A leucine in a loop, just beyond the end of a strand, is the landmark of this site, with threonine, valine and arginine side chains on the strands nearby. The target is an RNA-binding S4 domain-containing protein from Rhodobacterales, possibly one domain of it, and the binder is a nanobody. All structures and outcomes here are computed, and none has been measured.

Target sequence: MSQEARLRVDKWLWQARFFKTRGLAAELVGSGQLRLNGAHVRKAAQVVKPGDTLTFPQGGRIRVIRVLGIGTRRGPAPEAQALYHDLTPEVPRDPAAPAAGPAPSRRERDRARALKRSALE

Starting nanobody: QVQLVESGGGLVQPGGSLRLSCAASGSTSIYIGRGWYRQAPGKQRELVAHIFPNGDTNYADSVKGRFTISRDNAKNTVYLQMNSLKPEDTAVYYCNELGVDSSSLYGRNVKYTDSWGQGTQVTVSS

Predicted structure:
Amino acid sequence: MSQEARLRVDKWLWQARFFKTRGLAAELVGSGQLRLNGAHVRKAAQVVKPGDTLTFPQGGRIRVIRVLGIGTRRGPAPEAQALYHDLTPEVPRDPAAPAAGPAPSRRERDRARALKRSALE
Amino acid sequence: QVQLVESGGGLVQPGGSLRLSCAASGSTSIYIGRGWYRQAPGKQRELVAHIFPNGDTNYADSVKGRFTISRDNAKNTVYLQMNSLKPEDTAVYYCNELGVDSSSLYGRNVKYTDSWGQGTQVTVSS
């Protein structure tokens, strides 16, 4: 019986609490910086459904979000967080390796932990 | 800059299988994943499958249950296992890597750093 729910992407972003207002969400969508399943979104009327993936800038970082559900309202934060799975890549913070390369060896990880411990103490 | 090399395309009978490979070299500052798109003659390029940095996957509805995306991080290679192939799967398949230039996050507009392979033909015909 259940029908697959759909919602305008700008409303969904507001409902999920990525933006304080629907106007800010619509502004992002209209800017062309939102991607839906890897494709640029050009129309504010674009809809999303569960299983779709959104990529967009927010709060000085890039967000990668899988839609899990369509809500009925903009509820409190725990309700909003249940609408999505956060796939946002973590930005590396360890400066131990100065150049891009293979994954750090065991020795490199041990050294980074030792340096971090000494800075805390 | 990321460079992508696809392989594994070819001619196959309906119901058959193919495995595409996409090896990458180079790097991007924020890696969002790698995937496969396809484009049939006269049609728009469409997502087939994508694998994210944490291993999660996304599939087009038309390929769910038949195609599997996977990766080998040691070889920096992503695979697409295509089973139960149909004539409508005939297309050029493109490997894509999605990334973001981290320095652009301080400006007004984010800069996506997509990389694309040159494509590999898949033909499903009897």
């Amino acid at each position: 019986m259940s029908q697959e729910a759909r919602l305008r992407v700008d409303k969904w972003l507001w409902q999920a609490r990525f933006f304080k207002t629907r106007g800010l969400a619509a502004e992002l969508v209209g800017s062309g910086q939102l991607r839906l399943n890897g494709a640029h979104v050009r129309k504010a009327a674009q809809v999303v459904k569960p299983g779709d993936t959104l990529t967009f800038p927010q709060g000085g970082r890039i967000r990668v979000i899988r839609v899990l559900g369509i809500g009925t309202r903009r509820g409190p934060a725990p309700e909003a967080q249940a609408l999505y799975h956060d796939l946002t890549p973590e930005v590396p913070r360890d400066p131990a390796a100065p150049a891009a390369g293979p994954a750090p060896s065991r020795r490199e990880r041990d050294r980074a932990r030792a340096l971090k411990r000494s800075a805390l103490e | 800059q990321v460079q992508l090399v696809e392989s594994g395309g070819g001619l196959v009978q309906p119901g058959g299988s193919l495995r595409l490979s996409c090896a990458a070299s180079g790097s991007t500052s924020i890696y969002i994943g790698r995937g496969w798109y396809r484009q049939a003659p006269g049609k728009q390029r469409e997502l087939v499958a994508h694998i994210f940095p944490n291993g999660d996957t996304n599939y087009a509805d038309s390929v769910k249950g038949r195609f599997t995306i996977s990766r080998d991080n040691a070889k920096n290679t992503v695979y697409l296992q295509m089973n139960s192939l149909k004539p409508e799967d005939t297309a050029v398949y493109y490997c894509n890597e999605l990334g973001v230039d981290s320095s652009s996050l301080y400006g007004r507009n984010v800069k996506y750093t997509d990389s694309w392979g040159q494509g590999t033909q898949v033909t499903v015909s009897s």

Numbering runs sequentially along each chain, without an antibody scheme. In the starting model, the nanobody's CDR2 meets the landmark, target Leu87, along with Thr53, Val64 and Arg66. CDR1 rests on target Ile62 and Val64, while CDR3 reaches across to Gln33, Arg35 and Arg61.

## Variant 1: position 27

What does Ser27Asp, in the nanobody's CDR1, do to the starting design?

Prediction: It is strongly disfavored by the calculation. Neither side chain holds a steady contact with the target. Elsewhere, binder Tyr106 gains contacts with target Pro92, Arg93 and Asp94, while binder Asn58 loses its hydrogen bond to Thr53 and Leu105 leaves Arg61. The added charge may act indirectly, but local contacts offer no explanation. The starting design stays.

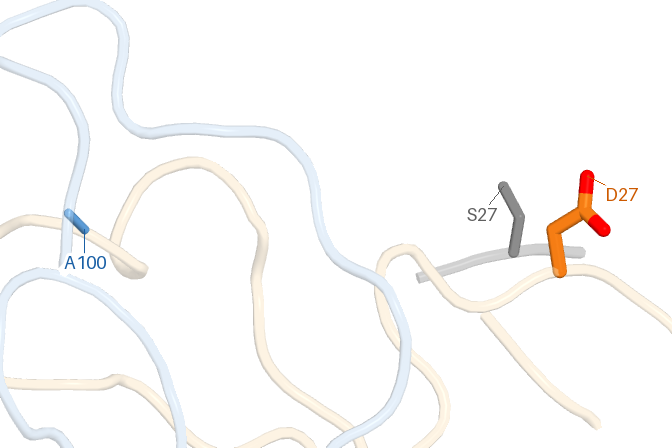
Ser27Asp near target Ala100, with the old side chain gray, the new one orange and the target blue. These views use one predicted model apiece and draw its polar contacts as dashes; the description keeps to bonds found in a majority of the models.

## Variant 2: positions 52 and 53

How does the nanobody fare with Phe52Glu and Pro53Trp in CDR2?

Prediction: The pair is far inferior by the score. Phe52 lies against target Thr53, Val64 and Leu87, whereas Pro53 has no stable contact. After the change, the complex cannot be placed reliably. A charge on a largely nonpolar patch and a bulky replacement for proline could each be responsible. Both are dropped.

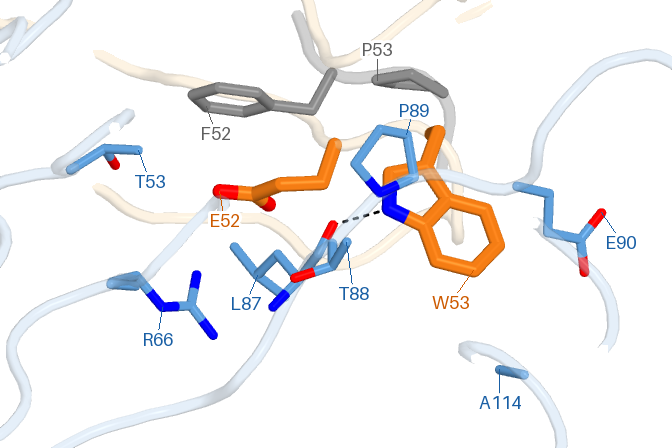
Phe52Glu and Pro53Trp, with target residues including Thr53, Arg66 and Leu87.

## Variant 3: position 54

Does Asn54Gly in CDR2 make a difference?

Prediction: The calculation is essentially indifferent. Asn54 only grazes target Leu87, and glycine makes no lasting contact, so the asparagine seems to contribute little. Binder Asp56 loses its salt bridge to Arg66 and Asn58 its hydrogen bond to Thr53, without evident cost. The starting design remains the best so far.

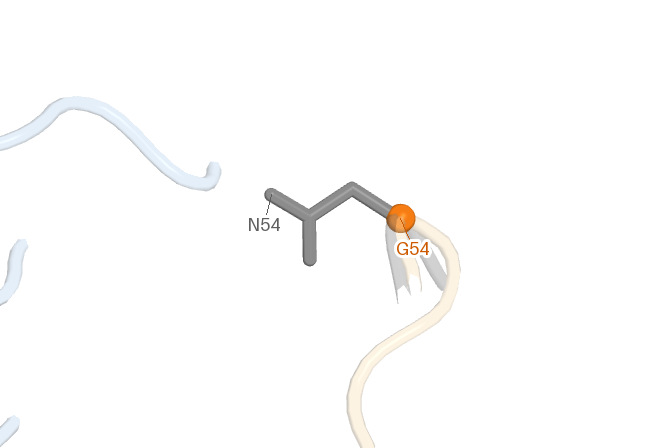
Asn54Gly, with the old binder laid onto the new pose and no target residue close enough to draw.

## Variant 4: positions 29 and 105

What follows from Ser29Tyr in CDR1 together with Leu105Gly in CDR3?

Prediction: The combination is computed to be highly unfavorable. Position 29 holds no steady contact either way, but glycine gives up the packing of Leu105 against target Arg61. The pose shifts, binder Ile32 trades Val64 for Thr55, and Asn109 lets go of Gln33. Losing the leucine may loosen CDR3, though its effect is not isolated. Neither substitution is kept.

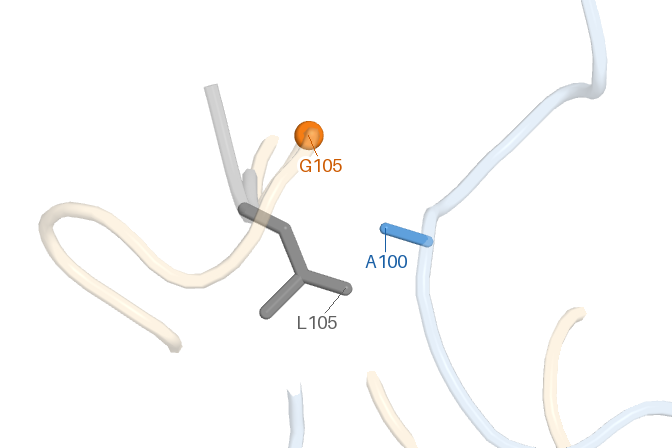
Leu105Gly and target Ala100, with the old binder laid onto the new pose.

## Variant 5: positions 31 and 54

What if Tyr31Leu in CDR1 accompanies Asn54Gly?

Prediction: This variant is superior by the score. Leu31 only brushes target Pro89, as the tyrosine does, and Gly54 gives up a faint touch on Leu87. Binder Tyr112 gains packing against Gln33. Since Asn54Gly alone is neutral, the benefit probably comes from Leu31 or from the pairing, although the contacts hardly show why. Both substitutions carry forward into the best design so far.

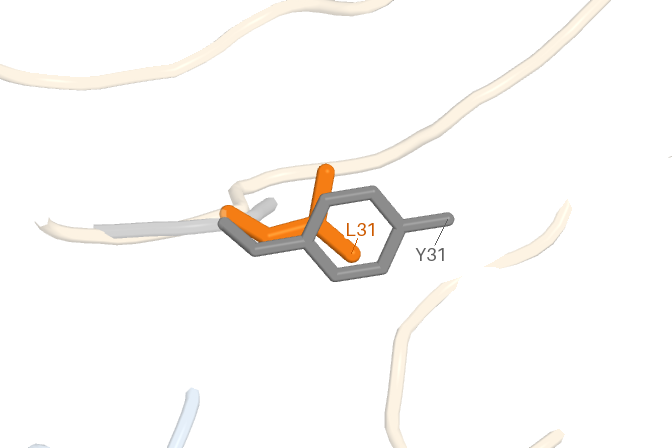
Tyr31Leu, with the old binder laid onto the new pose and no target residue near enough to show.

## Variant 6: position 52

How does Phe52Ile compare with the best design so far?

Prediction: The calculation disfavors it by a wide margin. Of the ring's partners, target Thr53, Val64 and Leu87, isoleucine retains only Leu87. The pose moves, and binder Asp56 loses its hydrogen bond to His85. Being hydrophobic is apparently not enough: a short, branched side chain seems unable to span the patch that a flat ring covers. Phe52 stays.

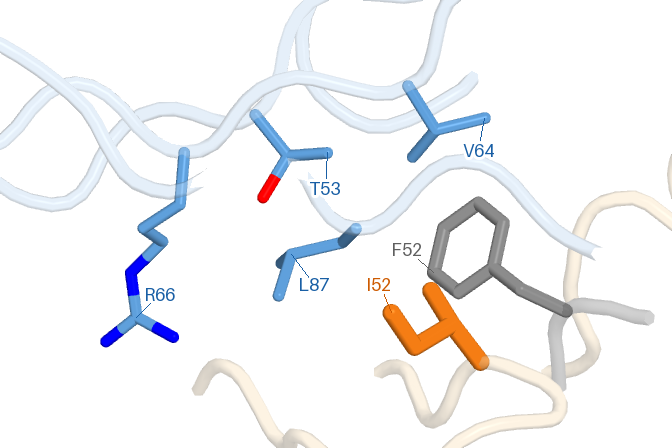
Phe52Ile beside target Thr53, Val64, Arg66 and Leu87.

## Variant 7: positions 98 and 108

What comes of Leu98Met and Arg108Pro, both in CDR3?

Prediction: They leave the design about level. Met98 packs against target Arg35, which leucine merely skims. Pro108 removes a positive charge near target Arg117 and forms a backbone hydrogen bond to Gln33. Binder Tyr112 gains contact with His40, while Tyr106 loses target Arg111. The local changes look helpful but bring no net advantage, and they are not retained.

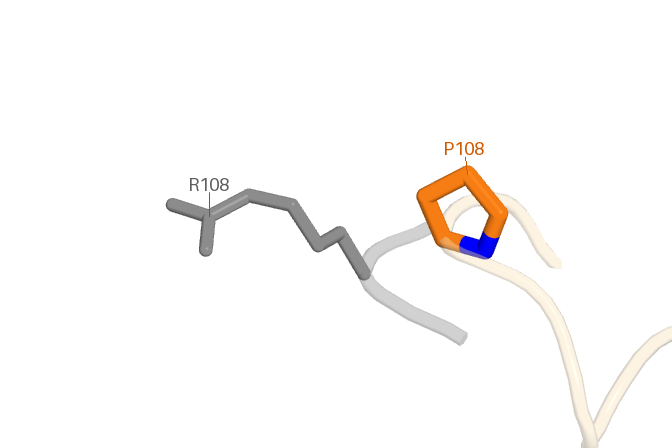
Arg108Pro, with no target residue within drawing range.

## Variant 8: positions 33 and 54

What happens with Gly33Phe in CDR1 and Gly54Gln in CDR2?

Prediction: The pair is computed to be favorable. Neither glycine has a steady partner. Now Phe33 lies against target Gly38, whose lack of a side chain leaves room for a ring. Gln54 packs on Leu87 and hydrogen-bonds to the backbone of Leu87 and Thr88, plausibly because it reaches farther than the original asparagine. Either could account for the gain, and both join the best design so far.

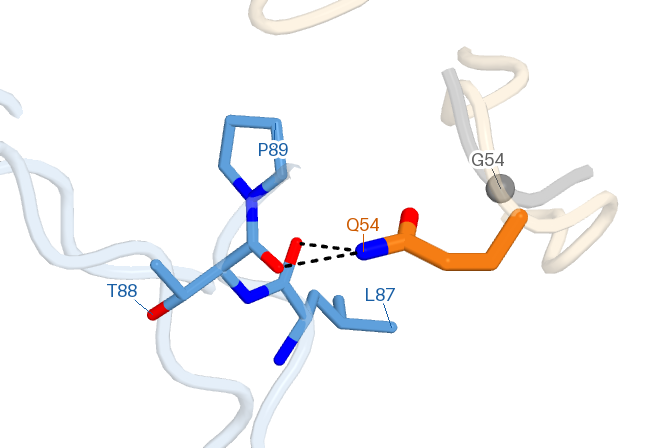
Gly54Gln with target Leu87, Thr88 and Pro89.

## Variant 9: positions 32 and 52

What is the effect of Ile32Val in CDR1 with Phe52Leu in CDR2?

Prediction: The result is inferior by the score. Val32 keeps target Thr55 and Val64 but loses Ile62. Leu52 keeps Leu87 but loses Thr53 and Val64, and binder Asp56 no longer bonds to His85. Both substitutions trim nonpolar surface, so thinner packing is a likely cause. Neither goes forward.

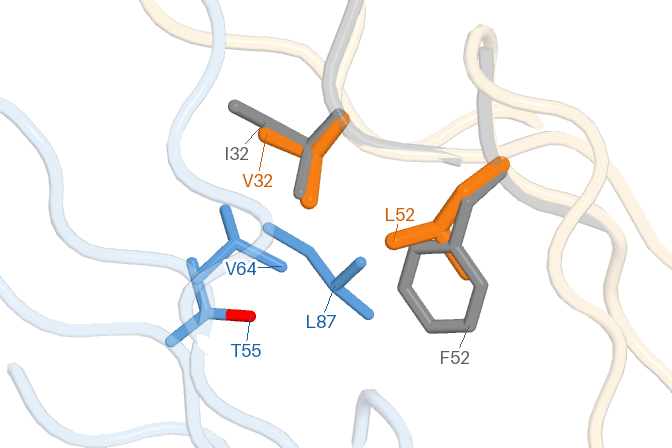
Ile32Val and Phe52Leu with target Thr55, Val64 and Leu87, the old binder laid onto the new pose.

## Variant 10: positions 29 and 52

And if Phe52Leu is paired with Ser29Glu?

Prediction: This pairing is disfavored by the calculation. Glu29, like serine, finds no steady partner, and Leu52 again holds only target Leu87. Binder Asn58 gains a hydrogen bond to the Gly51 backbone, but Gln54 loses its bond to Thr88 and Asp56 its bond to His85. The missing ring, shared with the previous variant, is the likelier cause. Both substitutions are set aside.

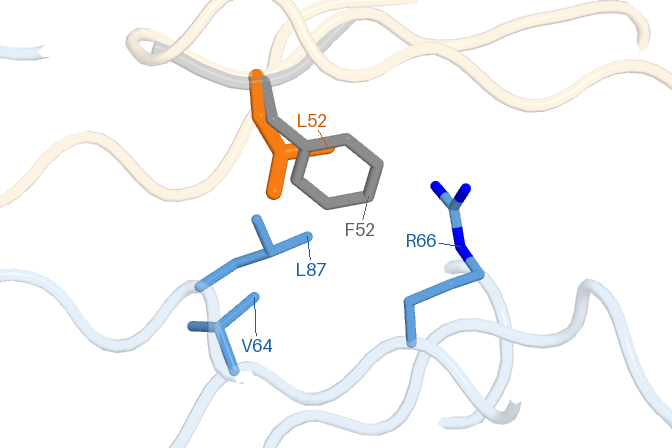
Phe52Leu with target Val64, Arg66 and Leu87, the old binder laid onto the new pose.

## Variant 11: position 29

What does Ser29Lys do on its own?

Prediction: It is computed to be neutral. Neither serine nor lysine engages the target steadily, and the other contacts hold. The new charge presumably stays in solvent. The best design so far keeps its serine.

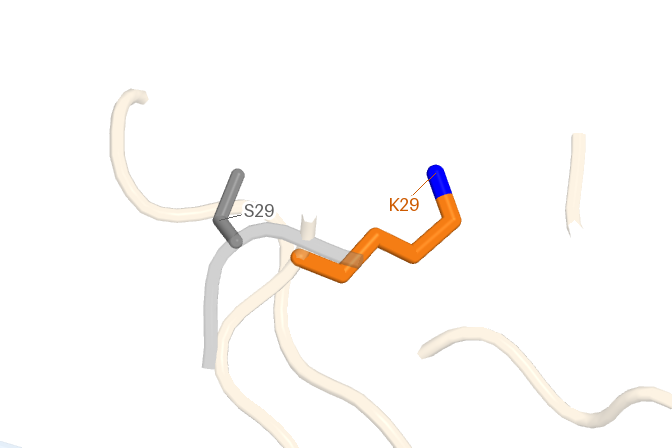
Ser29Lys, with the old binder laid onto the new pose and no target residue close enough to appear.

## Variant 12: position 29

How about an aromatic side chain there, with Ser29Phe?

Prediction: The score hardly moves. The ring just reaches target Pro92, where serine has no stable contact. Target Ile62 gains binder Val110 as a partner but loses Ile32 and Tyr112. A ring seems to add little without a surface to settle on, and it is not adopted.

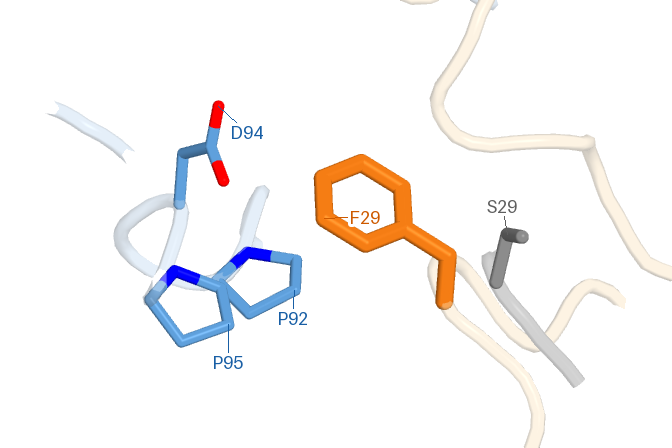
Ser29Phe near target Pro92, Asp94 and Pro95.

## Variant 13: position 52

What does adding a hydroxyl through Phe52Tyr do?

Prediction: The substitution is favored by the calculation. Tyrosine preserves the packing against target Thr53, Val64 and Leu87, while framework Tyr37 of the binder loses its hydrogen bond to the Asn37 backbone. The hydroxyl may suit the patch's polar edge, but it makes no steady new bond, so the contacts leave the gain unexplained. This becomes the best design so far.

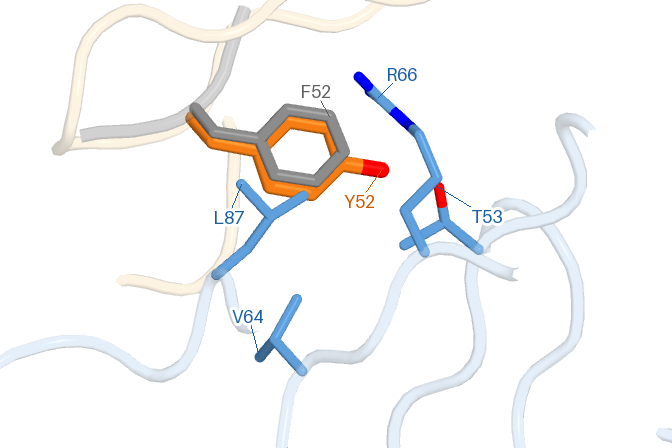
Phe52Tyr against target Thr53, Val64, Arg66 and Leu87.

## Variant 14: positions 52 and 114

How do Tyr52Asp in CDR2 and Asp114Asn in CDR3 fare together?

Prediction: They are computed to be very unfavorable. Asp52 replaces the ring's broad packing with a glancing touch on target Leu87. Asn114, being uncharged, cannot keep the salt bridge to Arg35, and binder Gln54 loses its bond to Thr88. Lost packing and lost charge pairing could both matter. Neither substitution is kept.

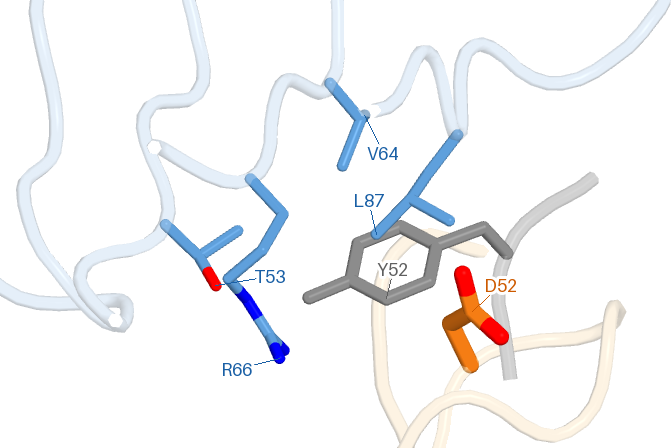
Tyr52Asp with target Thr53, Val64, Arg66 and Leu87.

## Variant 15: positions 105 and 114

Where do Leu105Gly and Asp114Pro, both in CDR3, leave the design?

Prediction: They make it inferior by the score. Gly105 abandons target Arg61 and only grazes Asp94, while Pro114 forfeits the salt bridge to Arg35. The pose shifts, bringing binder Tyr37 and Leu47 onto Asn37 and giving Tyr52 a hydrogen bond to Thr53. These gains apparently cannot offset the weaker CDR3 contacts, and the pair is dropped.

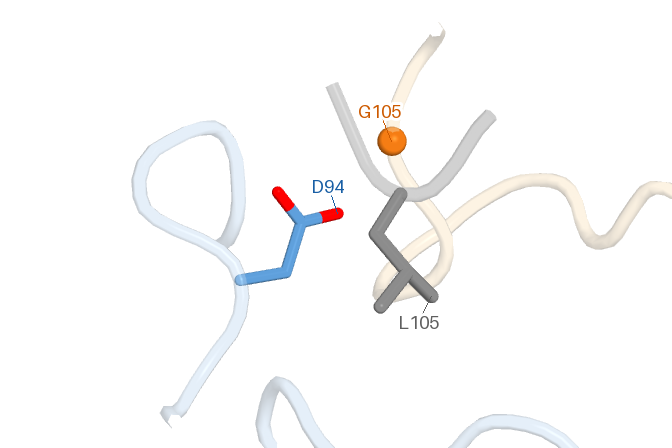
Leu105Gly and target Asp94, with the old binder laid onto the new pose.

## What this target wants

The overall best is variant 13, which differs from the start by Tyr31Leu, Gly33Phe, Phe52Tyr and Asn54Gln. It is far superior to the start by the score, and its interface is predicted with confidence.

Final nanobody: QVQLVESGGGLVQPGGSLRLSCAASGSTSILIFRGWYRQAPGKQRELVAHIYPQGDTNYADSVKGRFTISRDNAKNTVYLQMNSLKPEDTAVYYCNELGVDSSSLYGRNVKYTDSWGQGTQVTVSS

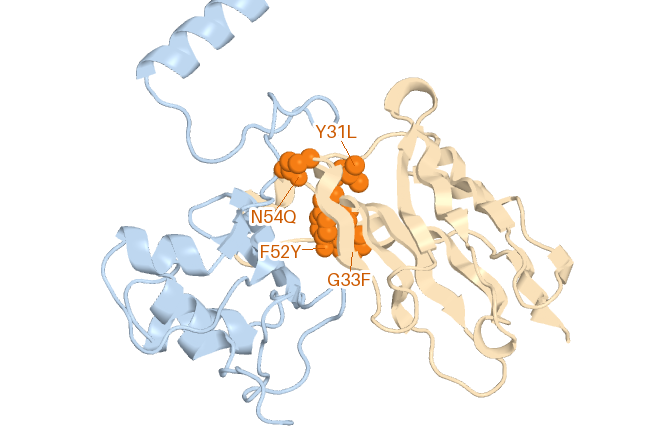
The whole final complex, with the target pale blue, the binder pale orange and the side chains that differ from the start as orange spheres.

The predictions most clearly favor an aromatic ring at binder position 52, preferably tyrosine, spanning target Thr53, Val64 and Leu87. As a pair, they also favor Gln54 bonding to the backbone of the Leu87 loop and Phe33 covering Gly38. Leu31 is favored too, despite making little contact.

The rest of the modelled interface combines nonpolar packing with polar anchors. Binder Ile32, Val100 and Tyr112 gather on target Ile62, and Leu105 lies along Arg61. Binder Asn109, Val110 and Tyr112 hydrogen-bond to Gln33, while Asp56 and Asp114 pair with target Arg66 and Arg35.

The predictions argue against aliphatic or acidic residues at position 52 and against aspartate at 27. Shrinking Ile32 or Leu105 and removing the charge of Asp114 also look unwise, though each appears only alongside another substitution. Position 29 accepts lysine or phenylalanine with no computed benefit.